# A minibinder for an actinomycete CMP/dCMP-type deaminase

A tryptophan sits one residue from the end of the target, a CMP/dCMP-type deaminase domain-containing protein from Actinomycetes. Its broad ring belongs to a site that also offers leucines, arginines and exposed backbone to a 64-residue minibinder. Nothing here is assayed: every structure and every effect on binding is a model's prediction.

Target sequence: MTGVDLDALIDACRTALLASRHEHVQVAAAASTCSGGIYTGLQVRSVTCGHCSTCAEPVAIGAALGAGADDFDACVALRLGGTAEILSPCGACREVLRDHGFRRVIVAATDSGLITATPDELLPWS

Starting binder: GKKEYLIEKAKRYFKEGKIKNPIVASIIASSVSILEEEDDEDTIEYSNYKDDLEKGLEYVEEQN

Co-folded model of the target and the binder:
Amino acid sequence: MTGVDLDALIDACRTALLASRHEHVQVAAAASTCSGGIYTGLQVRSVTCGHCSTCAEPVAIGAALGAGADDFDACVALRLGGTAEILSPCGACREVLRDHGFRRVIVAATDSGLITATPDELLPWS
Amino acid sequence: GKKEYLIEKAKRYFKEGKIKNPIVASIIASSVSILEEEDDEDTIEYSNYKDDLEKGLEYVEEQN
């Protein structure tokens, strides 16, 4: 199964993040499918109810599902203005990624290339 | 408090080379970044990263 190139996924995520005009949005995620789709999502923040806020990864997944796509392949999240651009998913999102059958998650970029992990590798403790 | 202690410990472990698995390293680094840089400590996201940092450091201690 040919999927989306990982660099293209990152570029799509960055484009979505930088195109955001909402000042409180700092994180975007992108999900690719084995069929070659790319779906993006922005974190959703609540000014009055912090615990009502939603991570970007579930938003990207929801966009894909809403479009009828569920053959997930890769996921990445990017954070604007942080120490590192690529943000590894939190524990809750790692569970959601596993539940949706993601094959790989981009967790870092190094001089040698991208570091990816399976959802199981992202759950080494519990 | 506990947040500052966990952040300081994580930075020490990176400096000392104790975090050898690059995937675990990415989780801990992201957790530190969120805890240092996020102004809204009330989010579930923040709480999850704080828990990840604590558990990730315990995991590193068990591996060393």

Each round makes replacements in the running best, initially the starting binder, and is judged against it. Target residues are labelled as such; all others are the binder's.

## The faces of helices 2 and 3

Round 1. With p.Ala29Lys and p.Ile34Val, is predicted binding tighter, looser or the same?

Result: About the same, so neither is kept. In helix 2, position 29 has no steady target contact as either residue. Val34, one carbon smaller than isoleucine, only grazes the target's Arg79 and Leu87, suggesting that close packing here is dispensable.

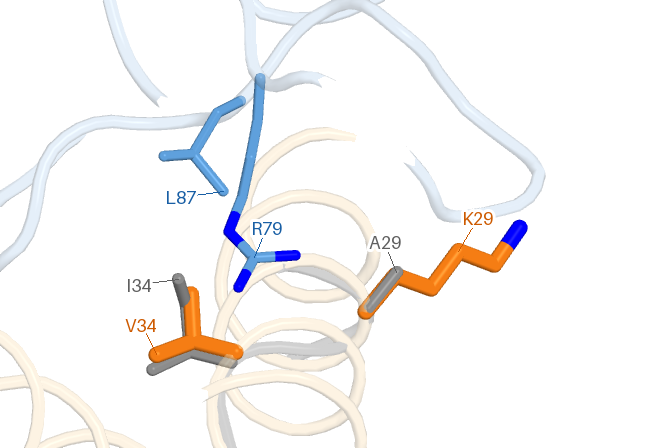
p.Ile34Val and p.Ala29Lys near target Arg79 and Leu87, with old side chains gray, new ones orange and target residues blue. Only one of the repeated predictions is pictured each time, with dashes for its possible hydrogen bonds; the text goes by what most predictions agree on, which may be fewer bonds.

Round 2. Do p.Ser26Asp, p.Glu45Asp and p.Tyr49Val make a better, worse or equivalent binder?

Result: Much worse in prediction, with no reliable placement on the target. In the running best, Ser26 hydrogen-bonds to target Ser88 and Glu45 touches target Cys55. Tyr49, in helix 3, rests on the target's Leu87, Pro89 and Cys90 and hydrogen-bonds to that loop's backbone. Valine has neither its reach nor its hydroxyl, though all three replacements remain suspects.

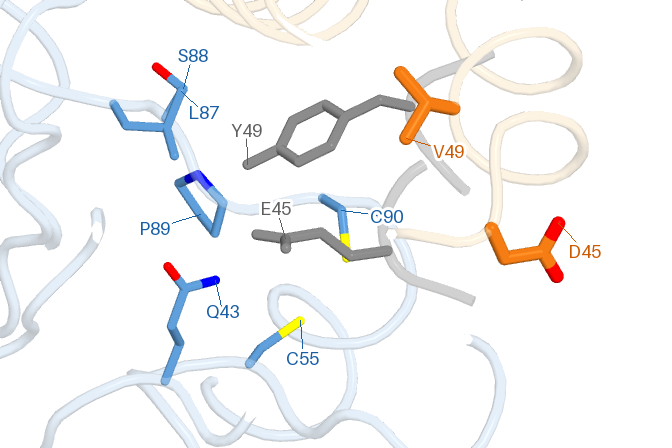
p.Glu45Asp and p.Tyr49Val laid onto the earlier pose, near target Cys55, Leu87, Pro89 and Cys90.

Round 3. Is p.Glu38Leu with p.Asp52Ser a gain, a loss or neutral for binding?

Result: A predicted loss. Leucine at loop position 38 forfeits salt bridges to the target's Arg45 and Arg79. Ser52 keeps a hydrogen bond to the backbone of target Gly91, but its salt bridge to target Arg94 becomes a hydrogen bond. Removing two acids that face arginines plausibly explains the drop.

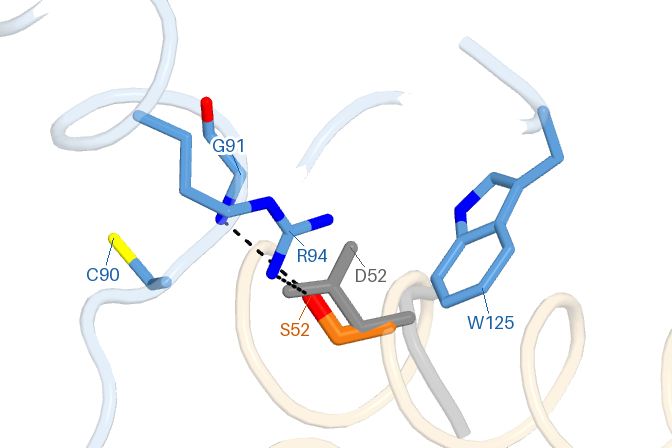
p.Asp52Ser beside target Gly91 and Arg94.

Round 4. Are p.Ile34Thr and p.Tyr59Leu worth making?

Result: Not for binding; little change is expected. Thr34 keeps target Arg79 but loses Leu87, while Leu59, in helix 3, keeps target Trp125 but loses Pro124. Glu37's salt bridge to target Arg79 also goes, so these contacts seem to have some slack.

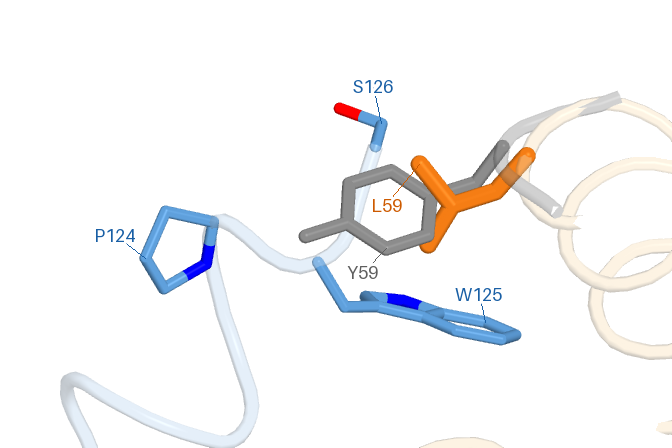
p.Tyr59Leu beside target Pro124 and Trp125.

## The connecting loop and its flanking helices

Round 5. What is the verdict on p.Thr43Asp and p.Gly56Ala: tighter, looser or the same?

Result: Predicted binding is about the same. In the loop, Asp43 trades packing on target Gly50 for a salt bridge to target Arg45. Ala56 adds a methyl against target Trp125, while Ile27 loses touch with target Arg94. The new contacts bring no clear advantage, and the starting binder stays.

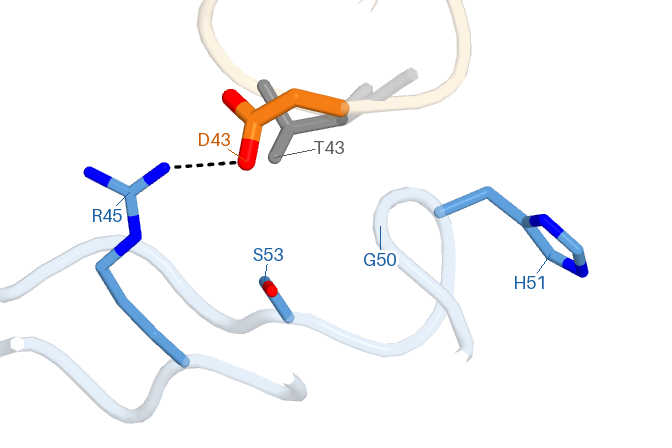
p.Thr43Asp near target Arg45 and Gly50.

Round 6. How do p.Ile27Trp, p.Glu37Pro and p.Tyr59Trp rate: better, worse or equivalent?

Result: A far worse binder is predicted. Ile27, in helix 2, fits against the target's Arg94, Leu122 and Trp125; tryptophan keeps only Arg94 and picks up Pro124. Pro37 loses glutamate's bonds to target Arg79 and Thr83 and may distort the helix end. Trp59 finds no steady contact, so larger rings need not mean more packing.

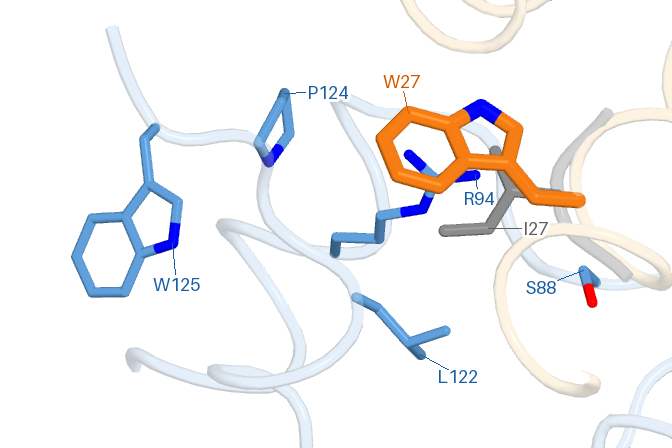
p.Ile27Trp among target Arg94, Leu122, Pro124 and Trp125.

Round 7. Gain, loss or neutral: which label fits p.Ile27Arg, p.Ile44Tyr and p.Tyr59Ala?

Result: A large predicted loss, with no trustworthy pose. Arg27 would bring positive charge into a largely nonpolar patch beside target Arg94. Tyr44 enlarges a residue that packs on target His51, and Ala59 removes the ring against target Trp125. Their shares cannot be separated.

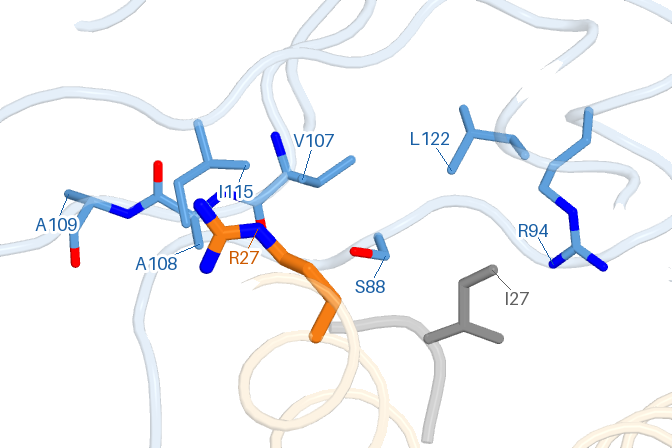
p.Ile27Arg laid onto the earlier pose, near target Arg94 and Leu122.

Round 8. Is there a case for p.Ile34Glu, p.Glu37Asp and p.Lys55Ser?

Result: Probably not; binding is predicted to fall sharply, and the placement is uncertain. Glu34 would put charge beside target Leu87, Asp37 shortens the reach toward target Arg79 and Thr83, and Ser55 lacks the long chain that lies on target Trp125.

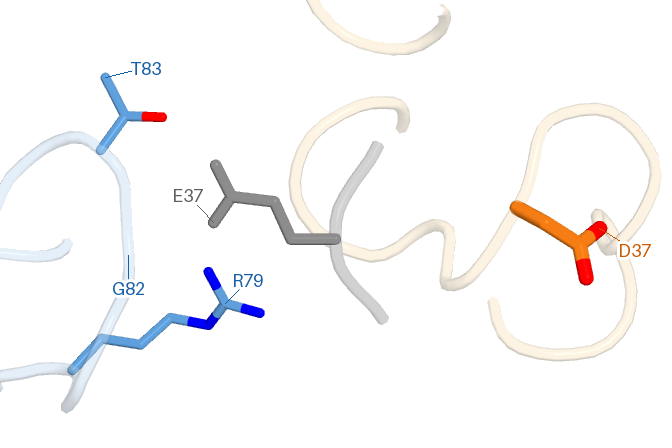
p.Glu37Asp laid onto the earlier pose, near target Arg79, Gly82 and Thr83.

Round 9. Do p.Ile23Val and p.Tyr49Asp leave binding tighter, looser or the same?

Result: Much looser, by prediction, with no dependable pose. Valine trims a helix 2 side chain that packs on the target's Ala117, Glu121 and Leu122. Aspartate substitutes a short, charged group for the ring at 49, probably a poor match for target Leu87 and Pro89.

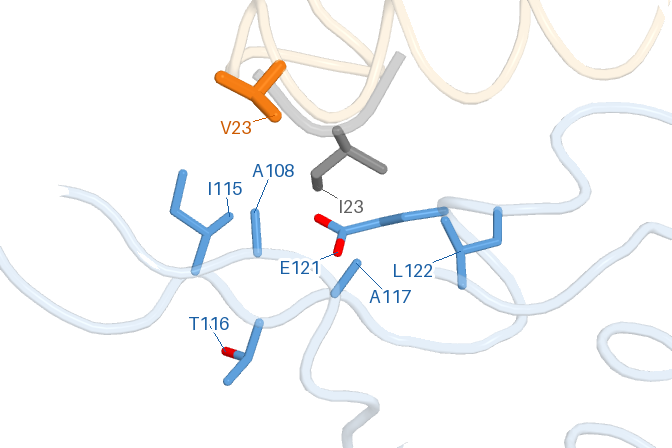
p.Ile23Val near target Ala117, Glu121 and Leu122.

## Around the target's Leu87 and Ser88

Round 10. Is the binder better, worse or equivalent with p.Ser33Ala and p.Ile34Val?

Result: Roughly equivalent in the model, and not adopted. Ala33 cannot make serine's hydrogen bond to target Arg79, and Val34 packs only on target Leu87. That hydrogen bond appears expendable.

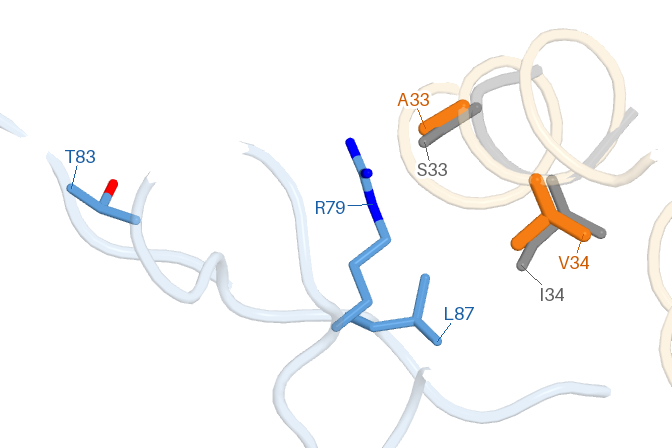
p.Ile34Val and p.Ser33Ala near target Arg79 and Leu87.

Round 11. Do p.Glu38Leu, p.Glu45Leu and p.Tyr49Glu count as gain, loss or neutral?

Result: A predicted loss. Leu38 again gives up its salt bridges, and Leu45 leaves target Cys55 to brush Ser53. Glu49 merely skims the target's Cys90 and Gly91, without tyrosine's packing or hydrogen bonds. New bonds from Asp52 to target Trp125 apparently cannot compensate.

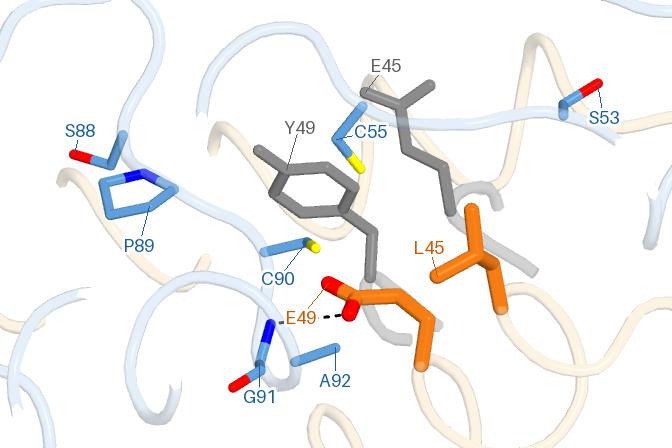
p.Tyr49Glu and p.Glu45Leu near target Ser53, Cys55, Cys90 and Gly91.

Round 12. Would p.Glu45Ser and p.Tyr59Phe be worthwhile?

Result: Not for binding, which is expected to stay level. Ser45 has only slight contact with target Cys55. Phe59 covers the target's Pro124 and Trp125 as tyrosine does, suggesting the hydroxyl is unnecessary.

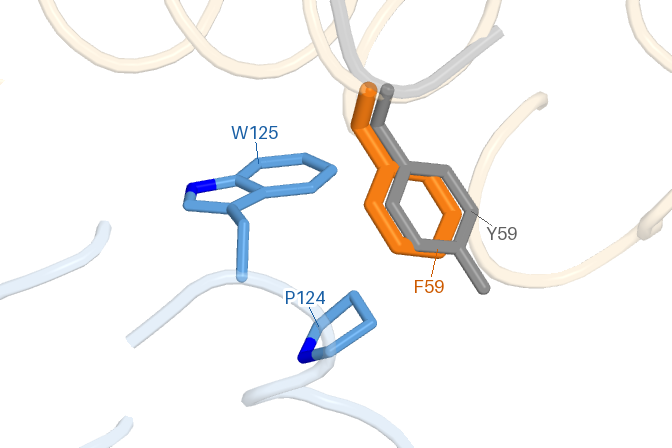
p.Tyr59Phe against target Pro124 and Trp125.

Round 13. Tighter, looser or the same with p.Ser30Tyr, p.Glu45Arg and p.Asp52Glu?

Result: Far looser in prediction, and no convincing pose emerges. Ser30, in helix 2, hydrogen-bonds to the backbone of target Ser88, where a ring may not fit. Arg45 reverses a charge, and Glu52 lengthens the acid serving target Gly91 and Arg94. Any could contribute.

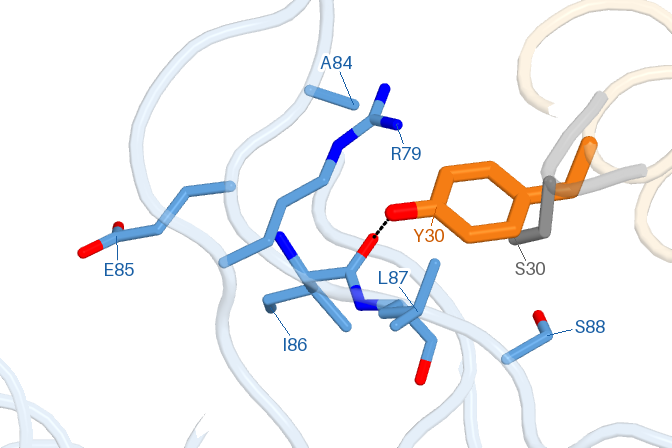
p.Ser30Tyr near target Leu87 and Ser88.

## Along helix 2 and into the loop

Round 14. Do p.Ile23Tyr, p.Ala29Lys and p.Thr43Asn give a better, worse or equivalent binder?

Result: A better binder is predicted, and it becomes the running best. Tyr23 retains isoleucine's contacts and extends to target Ile115. Lys29 has no steady partner, and Asn43 touches the target only lightly, but neighbouring Asp42 gains hydrogen bonds to target His51. The wider ring and the loop's new bonds are both plausible causes.

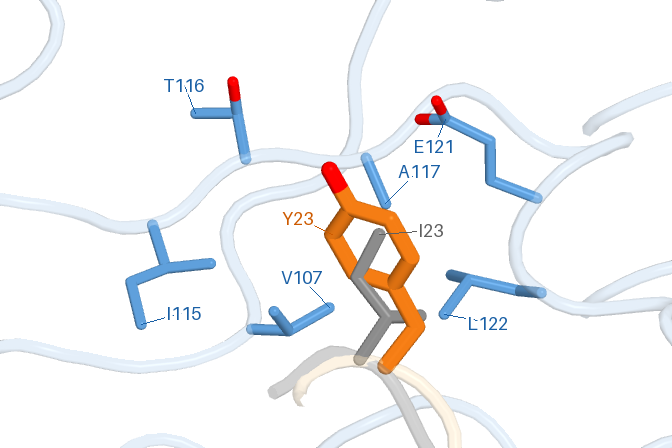
p.Ile23Tyr against target Ile115, Ala117, Glu121 and Leu122.

Round 15. Should p.Ile34Val with p.Ser47Ile be labelled gain, loss or neutral?

Result: A predicted gain, and both carry forward. Val34 keeps target Leu87 but leaves Arg79. Ile47, in helix 3, grazes target His51, where serine had no steady contact. Elsewhere, Tyr23 bonds to the backbone of target Thr116, and Glu37 regains the salt bridge to target Arg79 lost in round 14. The replaced residues' own contacts explain little.

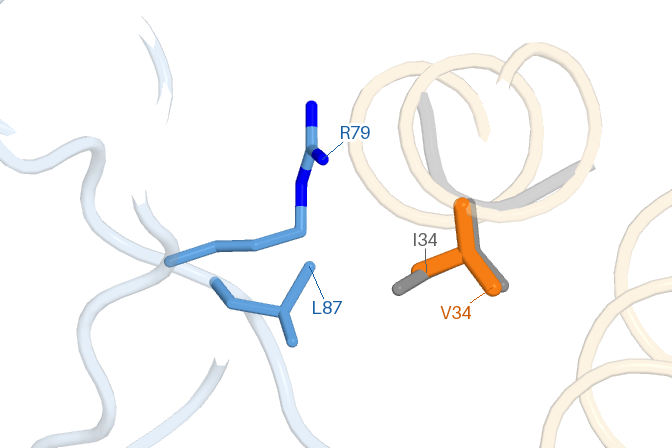
p.Ile34Val beside target Arg79 and Leu87.

Round 16. Are p.Ser33Asp, p.Asn43Phe and p.Glu45Gln worth a try?

Result: Probably, yes. A gain is predicted, making this the running best. Phe43 packs on the target's Arg45, Gly50 and Ser53, which asparagine only brushed. Asp33 stays marginal, and Gln45 loses the hydrogen bond Glu45 now makes to target Gln43. Phe14 and Val24 also gain packing, on target Thr110 and Pro124 respectively. The new ring is a likely contributor, though untested alone.

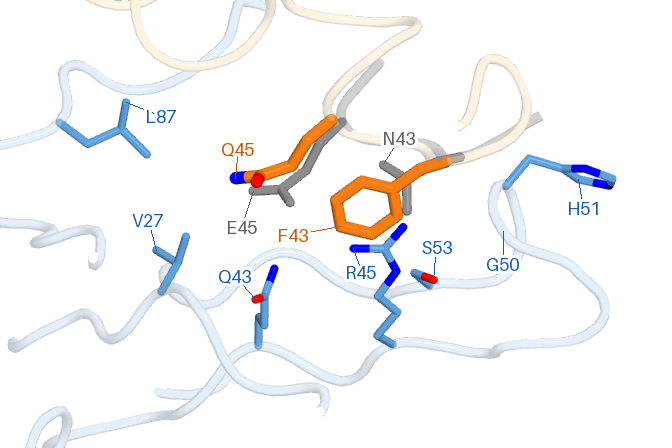
p.Asn43Phe and p.Glu45Gln near target Gln43, Arg45, Gly50 and Ser53.

Round 17. Is binding tighter, looser or the same after p.Ile27Phe and p.Glu38Gln?

Result: Much looser in the model, with no credible placement. Phenylalanine may be too bulky between the target's Arg94, Leu122 and Trp125, and neutral Gln38 cannot keep the salt bridge to target Arg45.

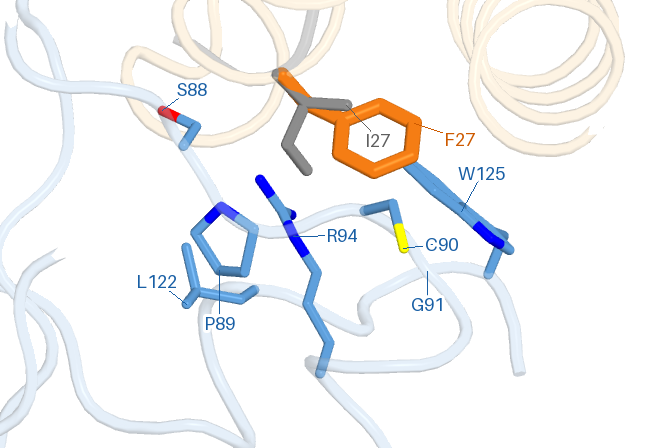
p.Ile27Phe near target Arg94, Leu122 and Trp125.

Round 18. Better, worse or equivalent with p.Lys29Met, p.Ser30Thr and p.Gly56Phe?

Result: Far worse, by prediction. Met29 loses the packing Lys29 has acquired on target Thr110. Thr30 adds contact with target Leu87 but keeps only the backbone hydrogen bond to target Ser88. Phe56 packs on the target's Arg94 and Trp125, yet the recent contacts of Phe14 and Val24 vanish, hinting that added bulk shifts the binder.

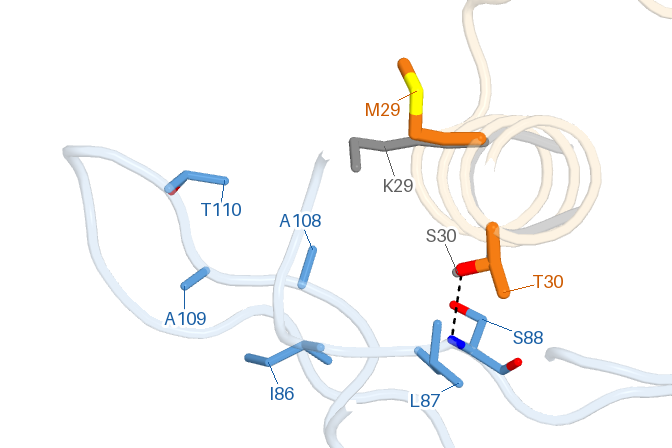
p.Ser30Thr and p.Lys29Met near target Leu87, Ser88 and Thr110.

## What the target wants

The best design comes from round 16 and is predicted to bind far better than the start, with a confidently modelled interface. It carries p.Ile23Tyr, p.Ala29Lys, p.Ser33Asp, p.Ile34Val, p.Thr43Phe, p.Glu45Gln and p.Ser47Ile.

Final binder: GKKEYLIEKAKRYFKEGKIKNPYVASIIKSSVDVLEEEDDEDFIQYINYKDDLEKGLEYVEEQN

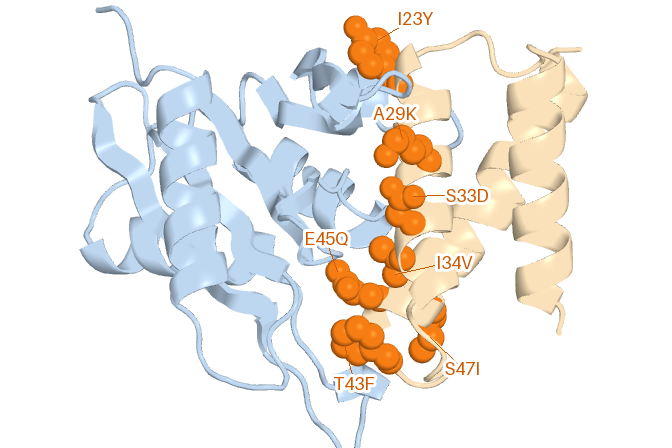
The final complex, with the target pale blue, the binder pale orange and side chains that differ from the start as orange spheres.

Replacements always come in groups, so each preference is an inference. The predictions favor a branched, nonpolar Ile27 against target Leu122 and Trp125, and Tyr49 for both packing and backbone hydrogen bonds along the target's Leu87 to Cys90. Small serines at 26 and 30 suit target Ser88, while Glu37, Glu38 and Asp52 pair with target Arg79, Arg45 and Arg94 respectively. Rings appear welcome at 23, beside target Ile115, and at 43, over target Gly50. Positions 33, 34, 45 and 59 tolerate some variety.

The predictions argue against bulky or charged residues at 27, enlarging Ser30, replacing Tyr49 with valine or an acid, and removing the charge at 38.